Editing a nanobody against an Rrf2 family protein

The target is an Rrf2 family protein from Oscillospiraceae, possibly a single domain of it: MFITRETDYALRILRALSDGKRRHLAQVCEQQLVPSSFAYKIIRKLERAGYLEVARGTGGGCTLTADLRTWTLFDLLDAMGEDFRVNACIDPAFECPWRNRYGACPTNSRLCEIQRTINAELQRHTIYQLLFDDSSDAR

The binder starts as this nanobody: QVQLVESGGGLVQVGGSLRLSCVVSGSTFSGRRMGWYRQAPGKRREMVADISGAGLTSYAGSVKGRFTISRDNAKKTSYLQMNNVKPEDTGVYYCRLGAQYGYWGQGTQVTVSS

Structure prediction before any mutation:
């Protein structure tokens, strides 16, 4: 499952921070039903990617720095380290015995085209739309 | 359509310097991880340098202290400053947008001559 529970929790944290106010992490996790065992790992991933800032000191706190209205589901999945490749061979750095011996691989070419379509779809959805738009998708 | 265009490659003398650029279009850039990789003929593509959305950097041991990765979010551009280059730095340099899944540029040739 390439959209994991950690990513679901990340979305809840981003929702709680969406008004731009600094909030105590423990309060966010309690209100958003995010287990504390996941919280620090998720916050670390989001901080590294520039989604939020963590203030040290009494109580601590998190503030949104991401632009939720332009940053996408694709961006969040990437920040959370989700693997949404349709096959490992999509990565040119992947060492493929077939390509090493024979060069071209038609299956790889087709899977790259499929991956491109998936990536484009993930890029059409902003994080803000995921959190706040009441969009019924019958597709 | 996401596009990554590398530039700045070419011939450089041993001990010299070169600056590579990678311009990203068709995608968000801020918050995205950027990387530089290189590939010598007959070898695997290897990581050279990496910079997170927040600006945190990491380097391959073979280039640490000589190369510097940076980014300009307003220009959607990543830079690789290559100093004190060695013959083993010769290869095609690729930029990568993304952490787990990455978009790749077409590459730019760097040739280090003695």
């Amino acid at each position: 499952m390439f959209i994991t529970r950690e990513t679901d929790y990340a979305l809840r944290i981003l929702r709680a921070l969406s008004d731009g106010k600094r909030r105590h992490l423990a309060q966010v996790c309690e209100q958003q039903l995010v287990p504390s065992s996941f919280a620090y790992k998720i916050i670390r991933k989001l901080e590294r990617a520039g989604y939020l800032e963590v203030a040290r000191g009494t109580g601590g706190g998190c503030t949104l720095t991401a632009d939720l209205r332009t940053w996408t589901l694709f961006d969040l999945l990437d920040a959370m380290g989700e693997d949404f490749r349709v096959n490992a061979c999509i990565d040119p750095a992947f060492e493929c015995p077939w390509r090493n011996r024979y060069g071209a691989c038609p299956t790889n070419s087709r899977l790259c085209e499929i991956q491109r379509t998936i990536n484009a779809e993930l890029q059409r959805h902003t994080i803000y739309q995921l959190l706040f738009d009441d969009s019924s998708d019958a597709r | 359509q996401v596009q990554l265009v590398e530039s700045g490659g070419g011939l450089v003398q041993v001990g010299g310097s070169l600056r590579l650029s990678c311009v990203v279009s068709g995608s968000t850039f801020s918050g995205r991880r950027m990387g530089w990789y290189r590939q010598a003929p007959g070898k695997r593509r290897e990581m050279v340098a990496d910079i997170s959305g927040a600006g945190l950097t990491s380097y391959a041991g073979s280039v640490k202290g000589r190369f510097t990765i940076s980014r300009d979010n307003a220009k959607k551009t990543s830079y690789l400053q290559m100093n004190n280059v060695k013959p083993e730095d010769t290869g095609v340099y690729y930029c990568r947008l993304g952490a787990q899944y990455g978009y790749w540029g077409q590459g730019t040739q760097v040739t280090v001559s003695s």

The site includes target helix residues Arg48, Phe74, Asp75, Asp78, Gln115 and Asn119, and loop residues Tyr51, Trp71, Phe84 and Arg85. It mixes aromatic surfaces with charged groups and meets all three of the nanobody's variable loops, CDR1, CDR2 and CDR3. Numbering runs sequentially along each chain, without an antibody scheme. All structures and binding changes here are computed, not measured.

The first mutant changes serine 30 to threonine in CDR1 and is predicted to impair binding severely. Ser30 rests against target Trp71, but with threonine no reliable bound arrangement emerges. The added methyl group may crowd this spot, though there is no dependable structure to check. The starting design remains the current lead.

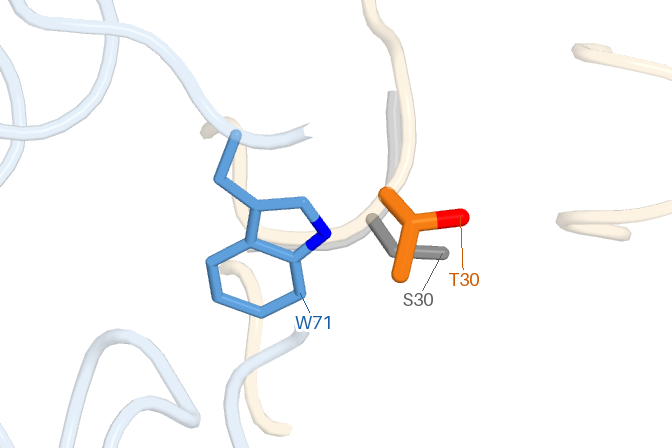
Serine 30 to threonine beside target Trp71, with the old side chain gray, the new one orange and target residues blue. The close-ups each come from a single predicted structure, whose polar contacts are dashed; the description keeps to bonds found in a majority of the models.

Next come arginine 32 to glycine in CDR1 and tyrosine 101 to glutamate in CDR3, which leave predicted affinity about the same. Glycine gives up the arginine's salt bridges to target Asp75 and Asp78, while glutamate keeps the tyrosine's contacts with target Phe84, Arg85 and Gln115. The binder also shifts, and its Thr28 loses Asp75. Gains and losses may cancel, and neither edit is kept.

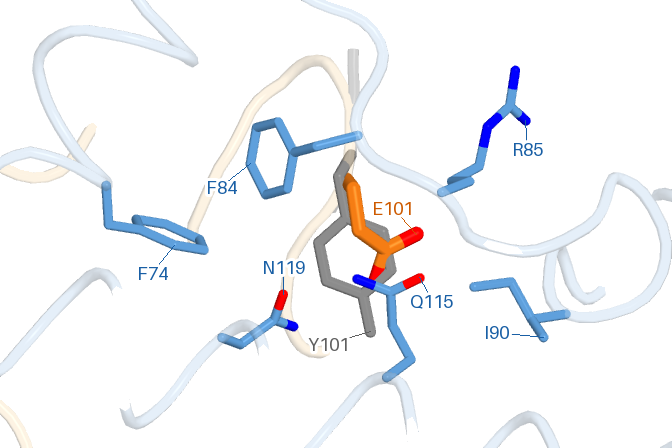
Tyrosine 101 to glutamate among target Phe84, Arg85, Gln115 and Asn119.

Glycine 31 to proline in CDR1, together with tyrosine 101 to valine, is predicted to improve binding. Where glycine only grazes the target, proline lies against its Tyr51, Trp71 and Asp75. A proline ring suits aromatic neighbors and may also stiffen the loop. Valine reaches less far than tyrosine but offers a nonpolar surface to target Phe74, Phe84 and Arg85. The credit cannot be divided, and both edits enter the current lead.

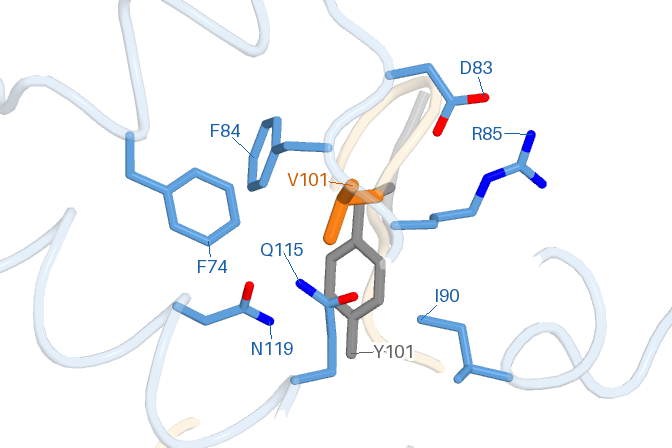
Tyrosine 101 to valine near target Phe74, Phe84 and Arg85.

With threonine 28 to asparagine in CDR1, predicted affinity increases. Asparagine preserves the threonine's hydrogen bond to target Asp75 and adds one to the backbone of target Thr70. Its amide can engage both partners at once, which plausibly explains the gain. This edit is carried forward.

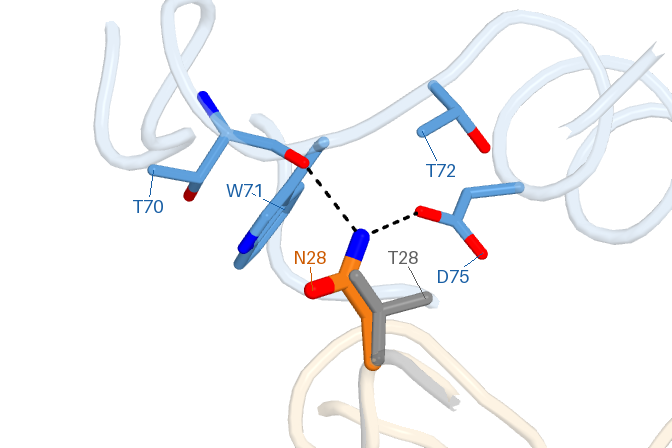
Threonine 28 to asparagine near target Thr70 and Asp75.

Arginine 32 to leucine, paired with serine 52 to alanine in CDR2, is favored by the calculation. Leucine forfeits the salt bridges but still covers target Phe74, Asp75 and Asp78, and the backbone of binder Arg33 gains a hydrogen bond to Asp78. Alanine loses the serine's hydrogen bond to the backbone of target Arg48. Exposed salt bridges often yield little once the cost of displacing water is paid, so nonpolar contact may be a fair exchange. Neither edit is tested alone, and both join the current lead.

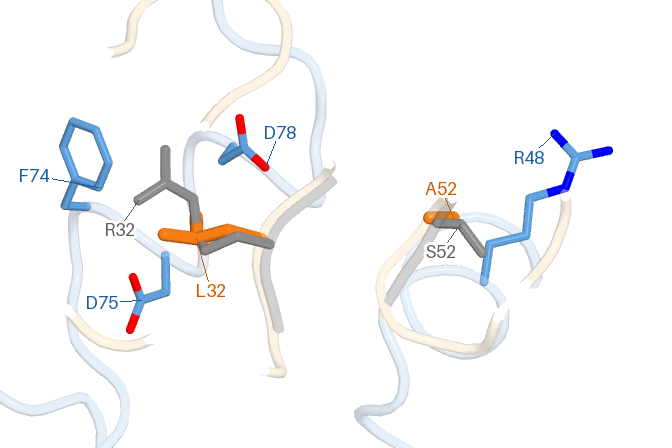
Arginine 32 to leucine and serine 52 to alanine, with target Arg48, Phe74, Asp75 and Asp78.

Changing proline 31 to serine is expected to hurt badly. Serine stays against target Trp71 and gains a hydrogen bond to Asp75, but loses target Tyr51. The ring's fit or its rigidity seems to be worth more than the new bond, and proline stays.

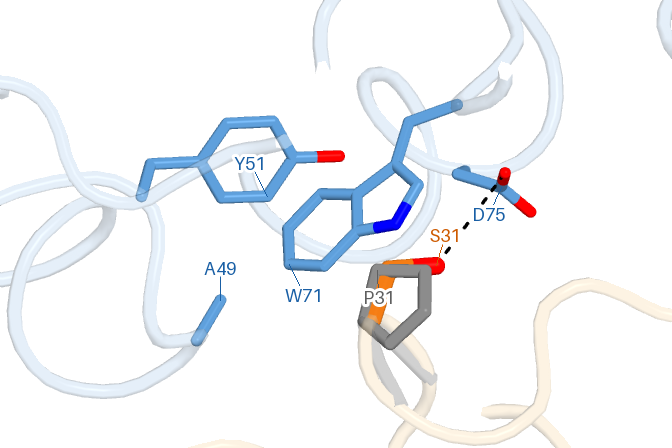
Proline 31 to serine beside target Tyr51, Trp71 and Asp75.

Leucine 32 to isoleucine is predicted to be harmless, with no clear gain. Isoleucine holds on to target Phe74 and Asp75 while losing Asp78, suggesting some freedom in side-chain shape here. The current lead keeps leucine.

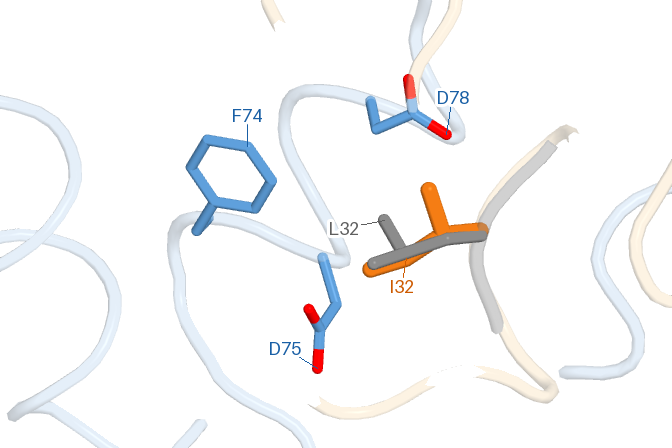
Leucine 32 to isoleucine near target Phe74, Asp75 and Asp78.

For valine 101 to glutamate, predicted affinity decreases. In the current lead, valine touches target Phe84, Arg85 and Gln115; glutamate keeps these and adds a hydrogen bond to target Asn119. It forms no salt bridge with Arg85, however, so its charge may be poorly compensated beside the aromatic ring. The earlier neutral result with glutamate involved a second edit and a comparison with tyrosine. Valine stays.

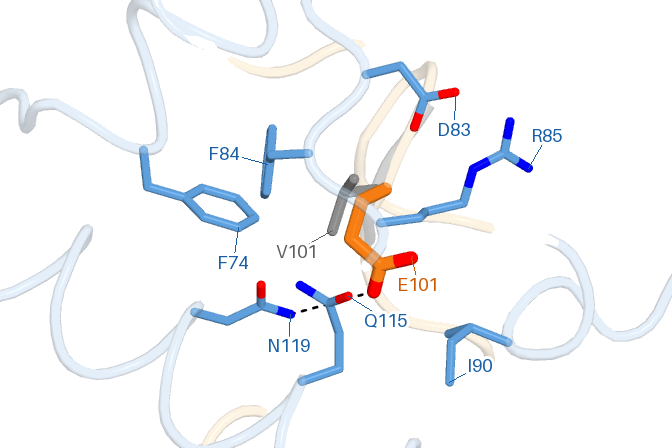
Valine 101 to glutamate near target Phe84, Arg85, Gln115 and Asn119.

The mutant combining leucine 32 to lysine with valine 101 to tyrosine is strongly disfavored by the calculation. Lysine forms a salt bridge with target Asp75 but leaves Asp78, which also loses its bond to the backbone of binder Arg33. Tyrosine regains target Ile90 and Asn119. Both edits move back toward the starting chemistry and either could be responsible, so the extra contacts are no guarantee of a gain. The pair is dropped.

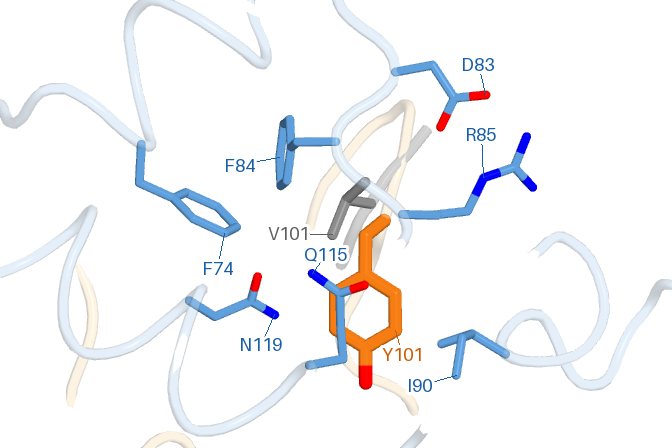
Valine 101 to tyrosine among target Phe84, Arg85, Ile90, Gln115 and Asn119.

Leucine 32 to glutamate, with glutamine 100 to phenylalanine in CDR3, is predicted to be very harmful and is not kept. The model cannot place this mutant with confidence. Glutamate would bring negative charge toward target Asp75 and Asp78, and phenylalanine would replace a polar residue lying against target Glu82 and Asp83. Either mismatch could explain the result.

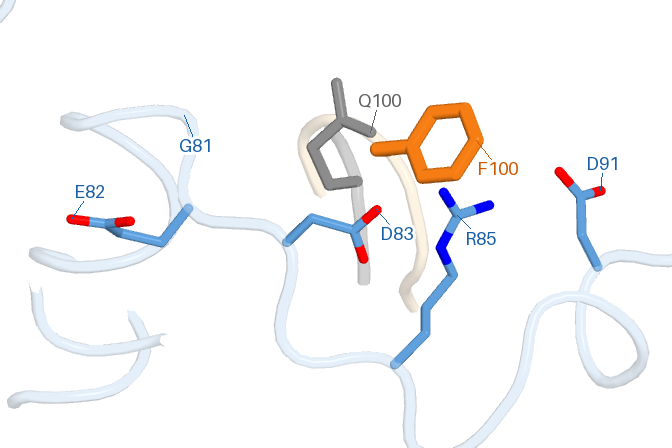
Glutamine 100 to phenylalanine, laid onto the earlier design's pose, near target Glu82 and Asp83.

Leucine 32 to asparagine, plus alanine 99 to glutamine in CDR3, makes little difference to predicted binding. Asparagine trades the leucine's broad contact for a hydrogen bond to target Asp75. Glutamine retains the bond from its own backbone to target Asp78 and adds one to that residue's backbone, while binder Arg33 loses its bond there. These exchanges may balance, and the current lead stands.

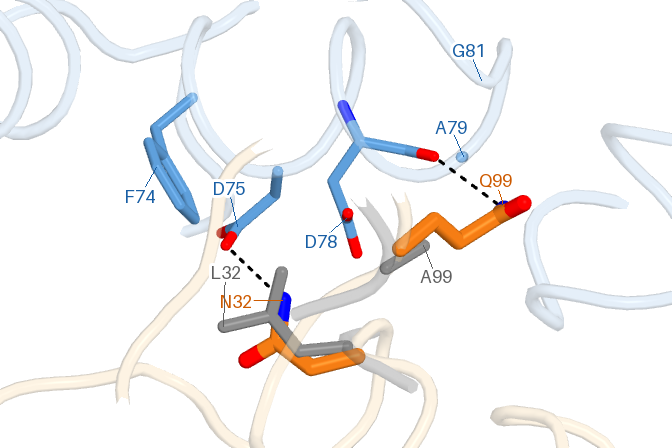
Leucine 32 to asparagine and alanine 99 to glutamine, near target Phe74, Asp75 and Asp78.

After tyrosine 103 to phenylalanine in CDR3, predicted affinity is essentially unchanged. Both rings sit against target Phe74 and Asn119, so the hydroxyl appears dispensable. The bond from binder Arg33 to target Asp78 disappears here too, suggesting it is not essential. Tyrosine is retained.

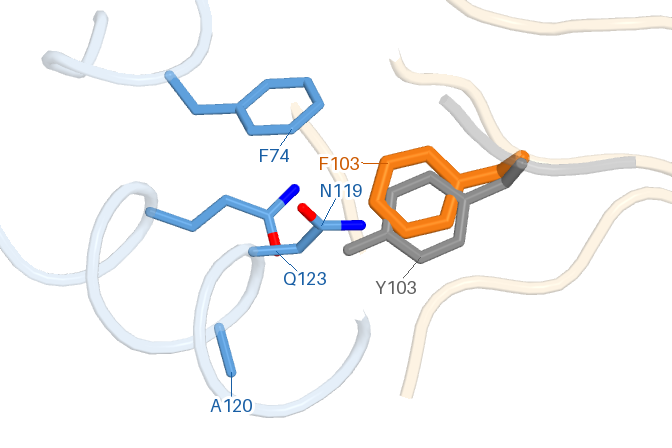
Tyrosine 103 to phenylalanine beside target Phe74 and Asn119.

Leucine 32 to tyrosine, with glycine 53 to threonine in CDR2, is predicted to impair binding greatly. Tyrosine keeps the leucine's contacts and adds hydrogen bonds to target Asp75 and Gln123, while threonine, like glycine, only skims the target near Arg48. Meanwhile binder Pro31 loses target Tyr51, and binder Ala54 loses its backbone bond to Arg48. Added bulk at either position may displace these neighbors. Neither edit is kept.

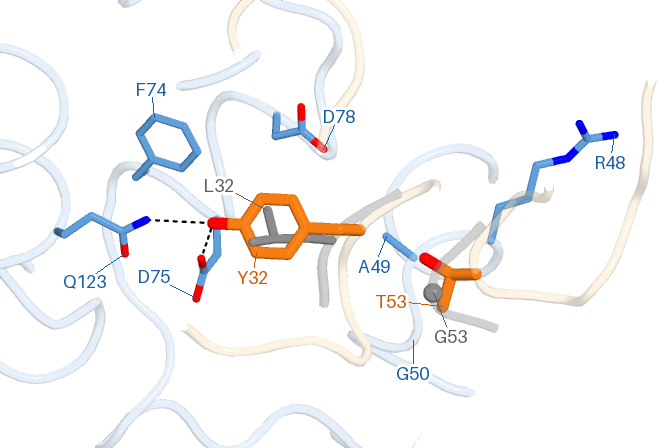
Leucine 32 to tyrosine and glycine 53 to threonine, with target Arg48, Phe74, Asp75 and Gln123.

Predicted affinity decreases sharply with proline 31 to leucine and leucine 56 to valine, the latter in CDR2. Valine still meets target Arg48, but the new leucine, like serine before it, keeps target Trp71 and Asp75 while missing Tyr51. This hints that nonpolar character cannot replace proline's shape, although the valine may share the blame. Both edits are set aside.

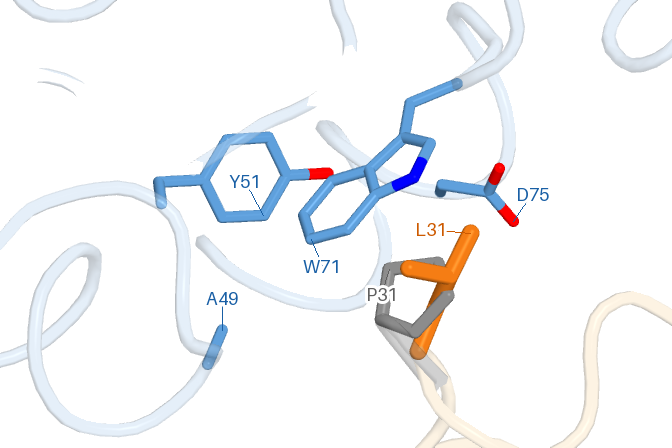
Proline 31 to leucine near target Tyr51, Trp71 and Asp75.

Alanine 54 to glutamine in CDR2, alongside glycine 102 to proline in CDR3, is expected to hurt. Glutamine preserves the backbone bond to target Arg48 and reaches target Gly50, but binder Leu56 slips off Arg48. Proline loses the glycine's faint contact with target Asn119 and may restrict the loop's shape. The effects cannot be separated, and the current lead is unchanged.

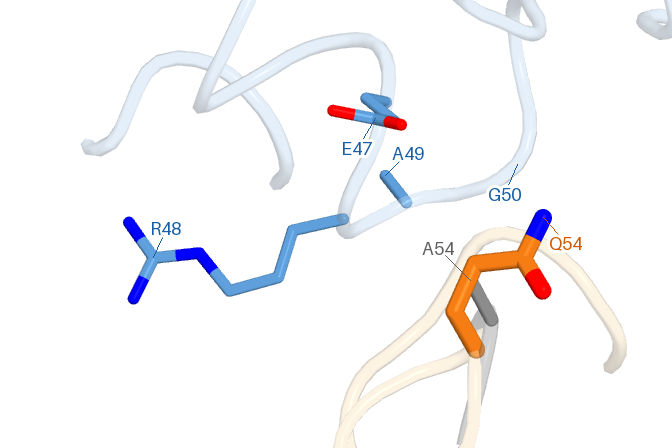
Alanine 54 to glutamine near target Arg48 and Gly50.

The edit asparagine 28 to lysine is predicted to be very harmful. A positive charge near target Asp75 might look attractive, yet lysine only brushes it and loses the hydrogen bonds to both Asp75 and target Thr70. The long, flexible chain probably cannot reproduce the short amide's geometry, so asparagine stays.

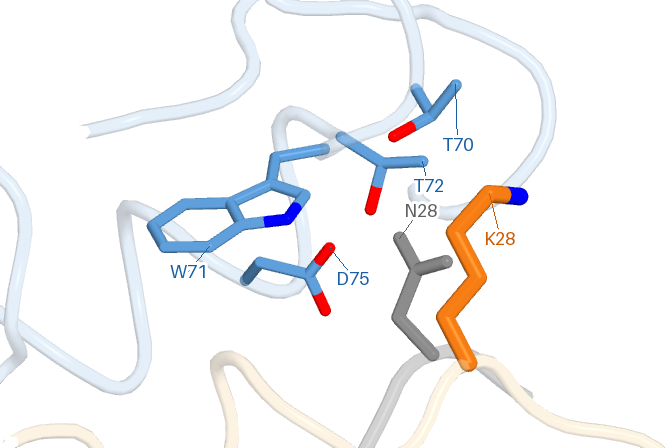
Asparagine 28 to lysine near target Thr70, Thr72 and Asp75.

Serine 30 to leucine with glycine 102 to asparagine is heavily disfavored by the calculation. Leucine makes fuller contact with target Trp71 than serine now does, while asparagine finds no lasting partner. The contacts do not explain so large a drop, though each position has now fared poorly in both mutants that enlarge it. The pair is discarded.

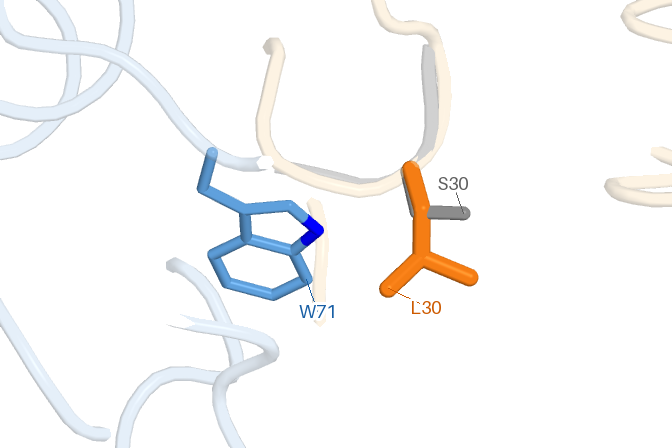
Serine 30 to leucine beside target Trp71.

Valine 101 to aspartate is predicted to impair binding severely. Like glutamate, aspartate gains a hydrogen bond to target Asn119, but it also loses target Phe84. Having less hydrocarbon to offer that ring may explain why it does worse than glutamate. Valine is kept.

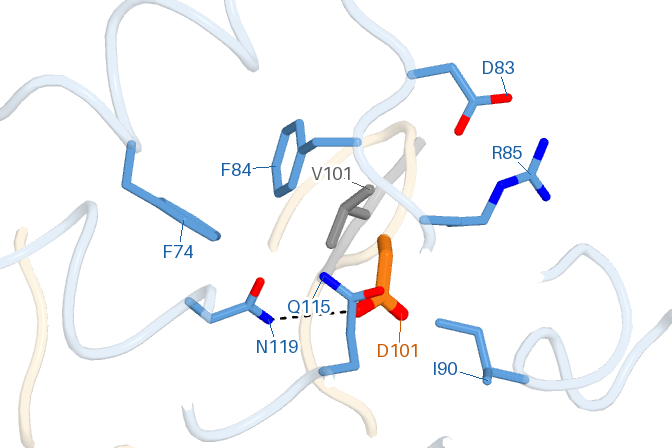
Valine 101 to aspartate near target Phe84, Arg85, Gln115 and Asn119.

The best design overall carries Asn28, Pro31, Leu32, Ala52 and Val101. Its interface is modelled with confidence, and it is predicted to bind far better than the start. Its sequence is: QVQLVESGGGLVQVGGSLRLSCVVSGSNFSPLRMGWYRQAPGKRREMVADIAGAGLTSYAGSVKGRFTISRDNAKKTSYLQMNNVKPEDTGVYYCRLGAQVGYWGQGTQVTVSS

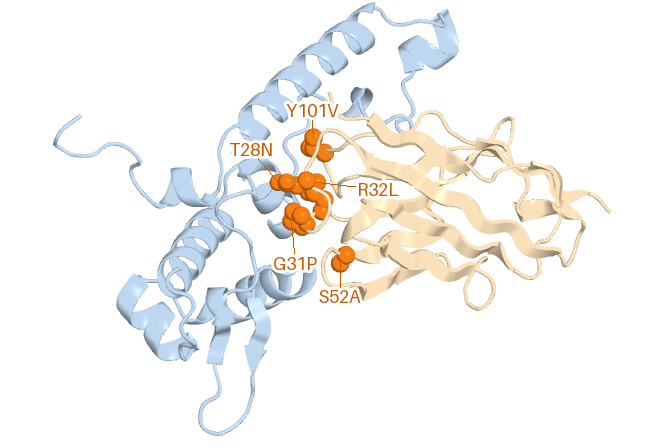
The final complex, with the target pale blue, the binder pale orange and side chains that differ from the start as orange spheres.

For this target, the predictions favor a closely fitted CDR1: asparagine at binder position 28 to bridge target Thr70 and Asp75, and proline at 31 against target Tyr51 and Trp71. Position 32 takes a medium-sized, uncharged side chain such as leucine or isoleucine beside target Phe74. In CDR3, they favor compact, nonpolar valine at 101 against target Phe84 and accept either tyrosine or phenylalanine at 103. Backbone bonds from binder Ala54 to target Arg48 and from binder Ala99 to target Asp78 complete the main contacts.

The predictions argue against lysine at 28, enlarging Ser30, replacing Pro31 and putting an acid in place of Val101. On weaker evidence from paired edits, they also discourage lysine, glutamate or tyrosine at 32 and replacing the glycines at 53 and 102. An added hydrogen bond or salt bridge is not expected to help if it comes at the cost of a close fit.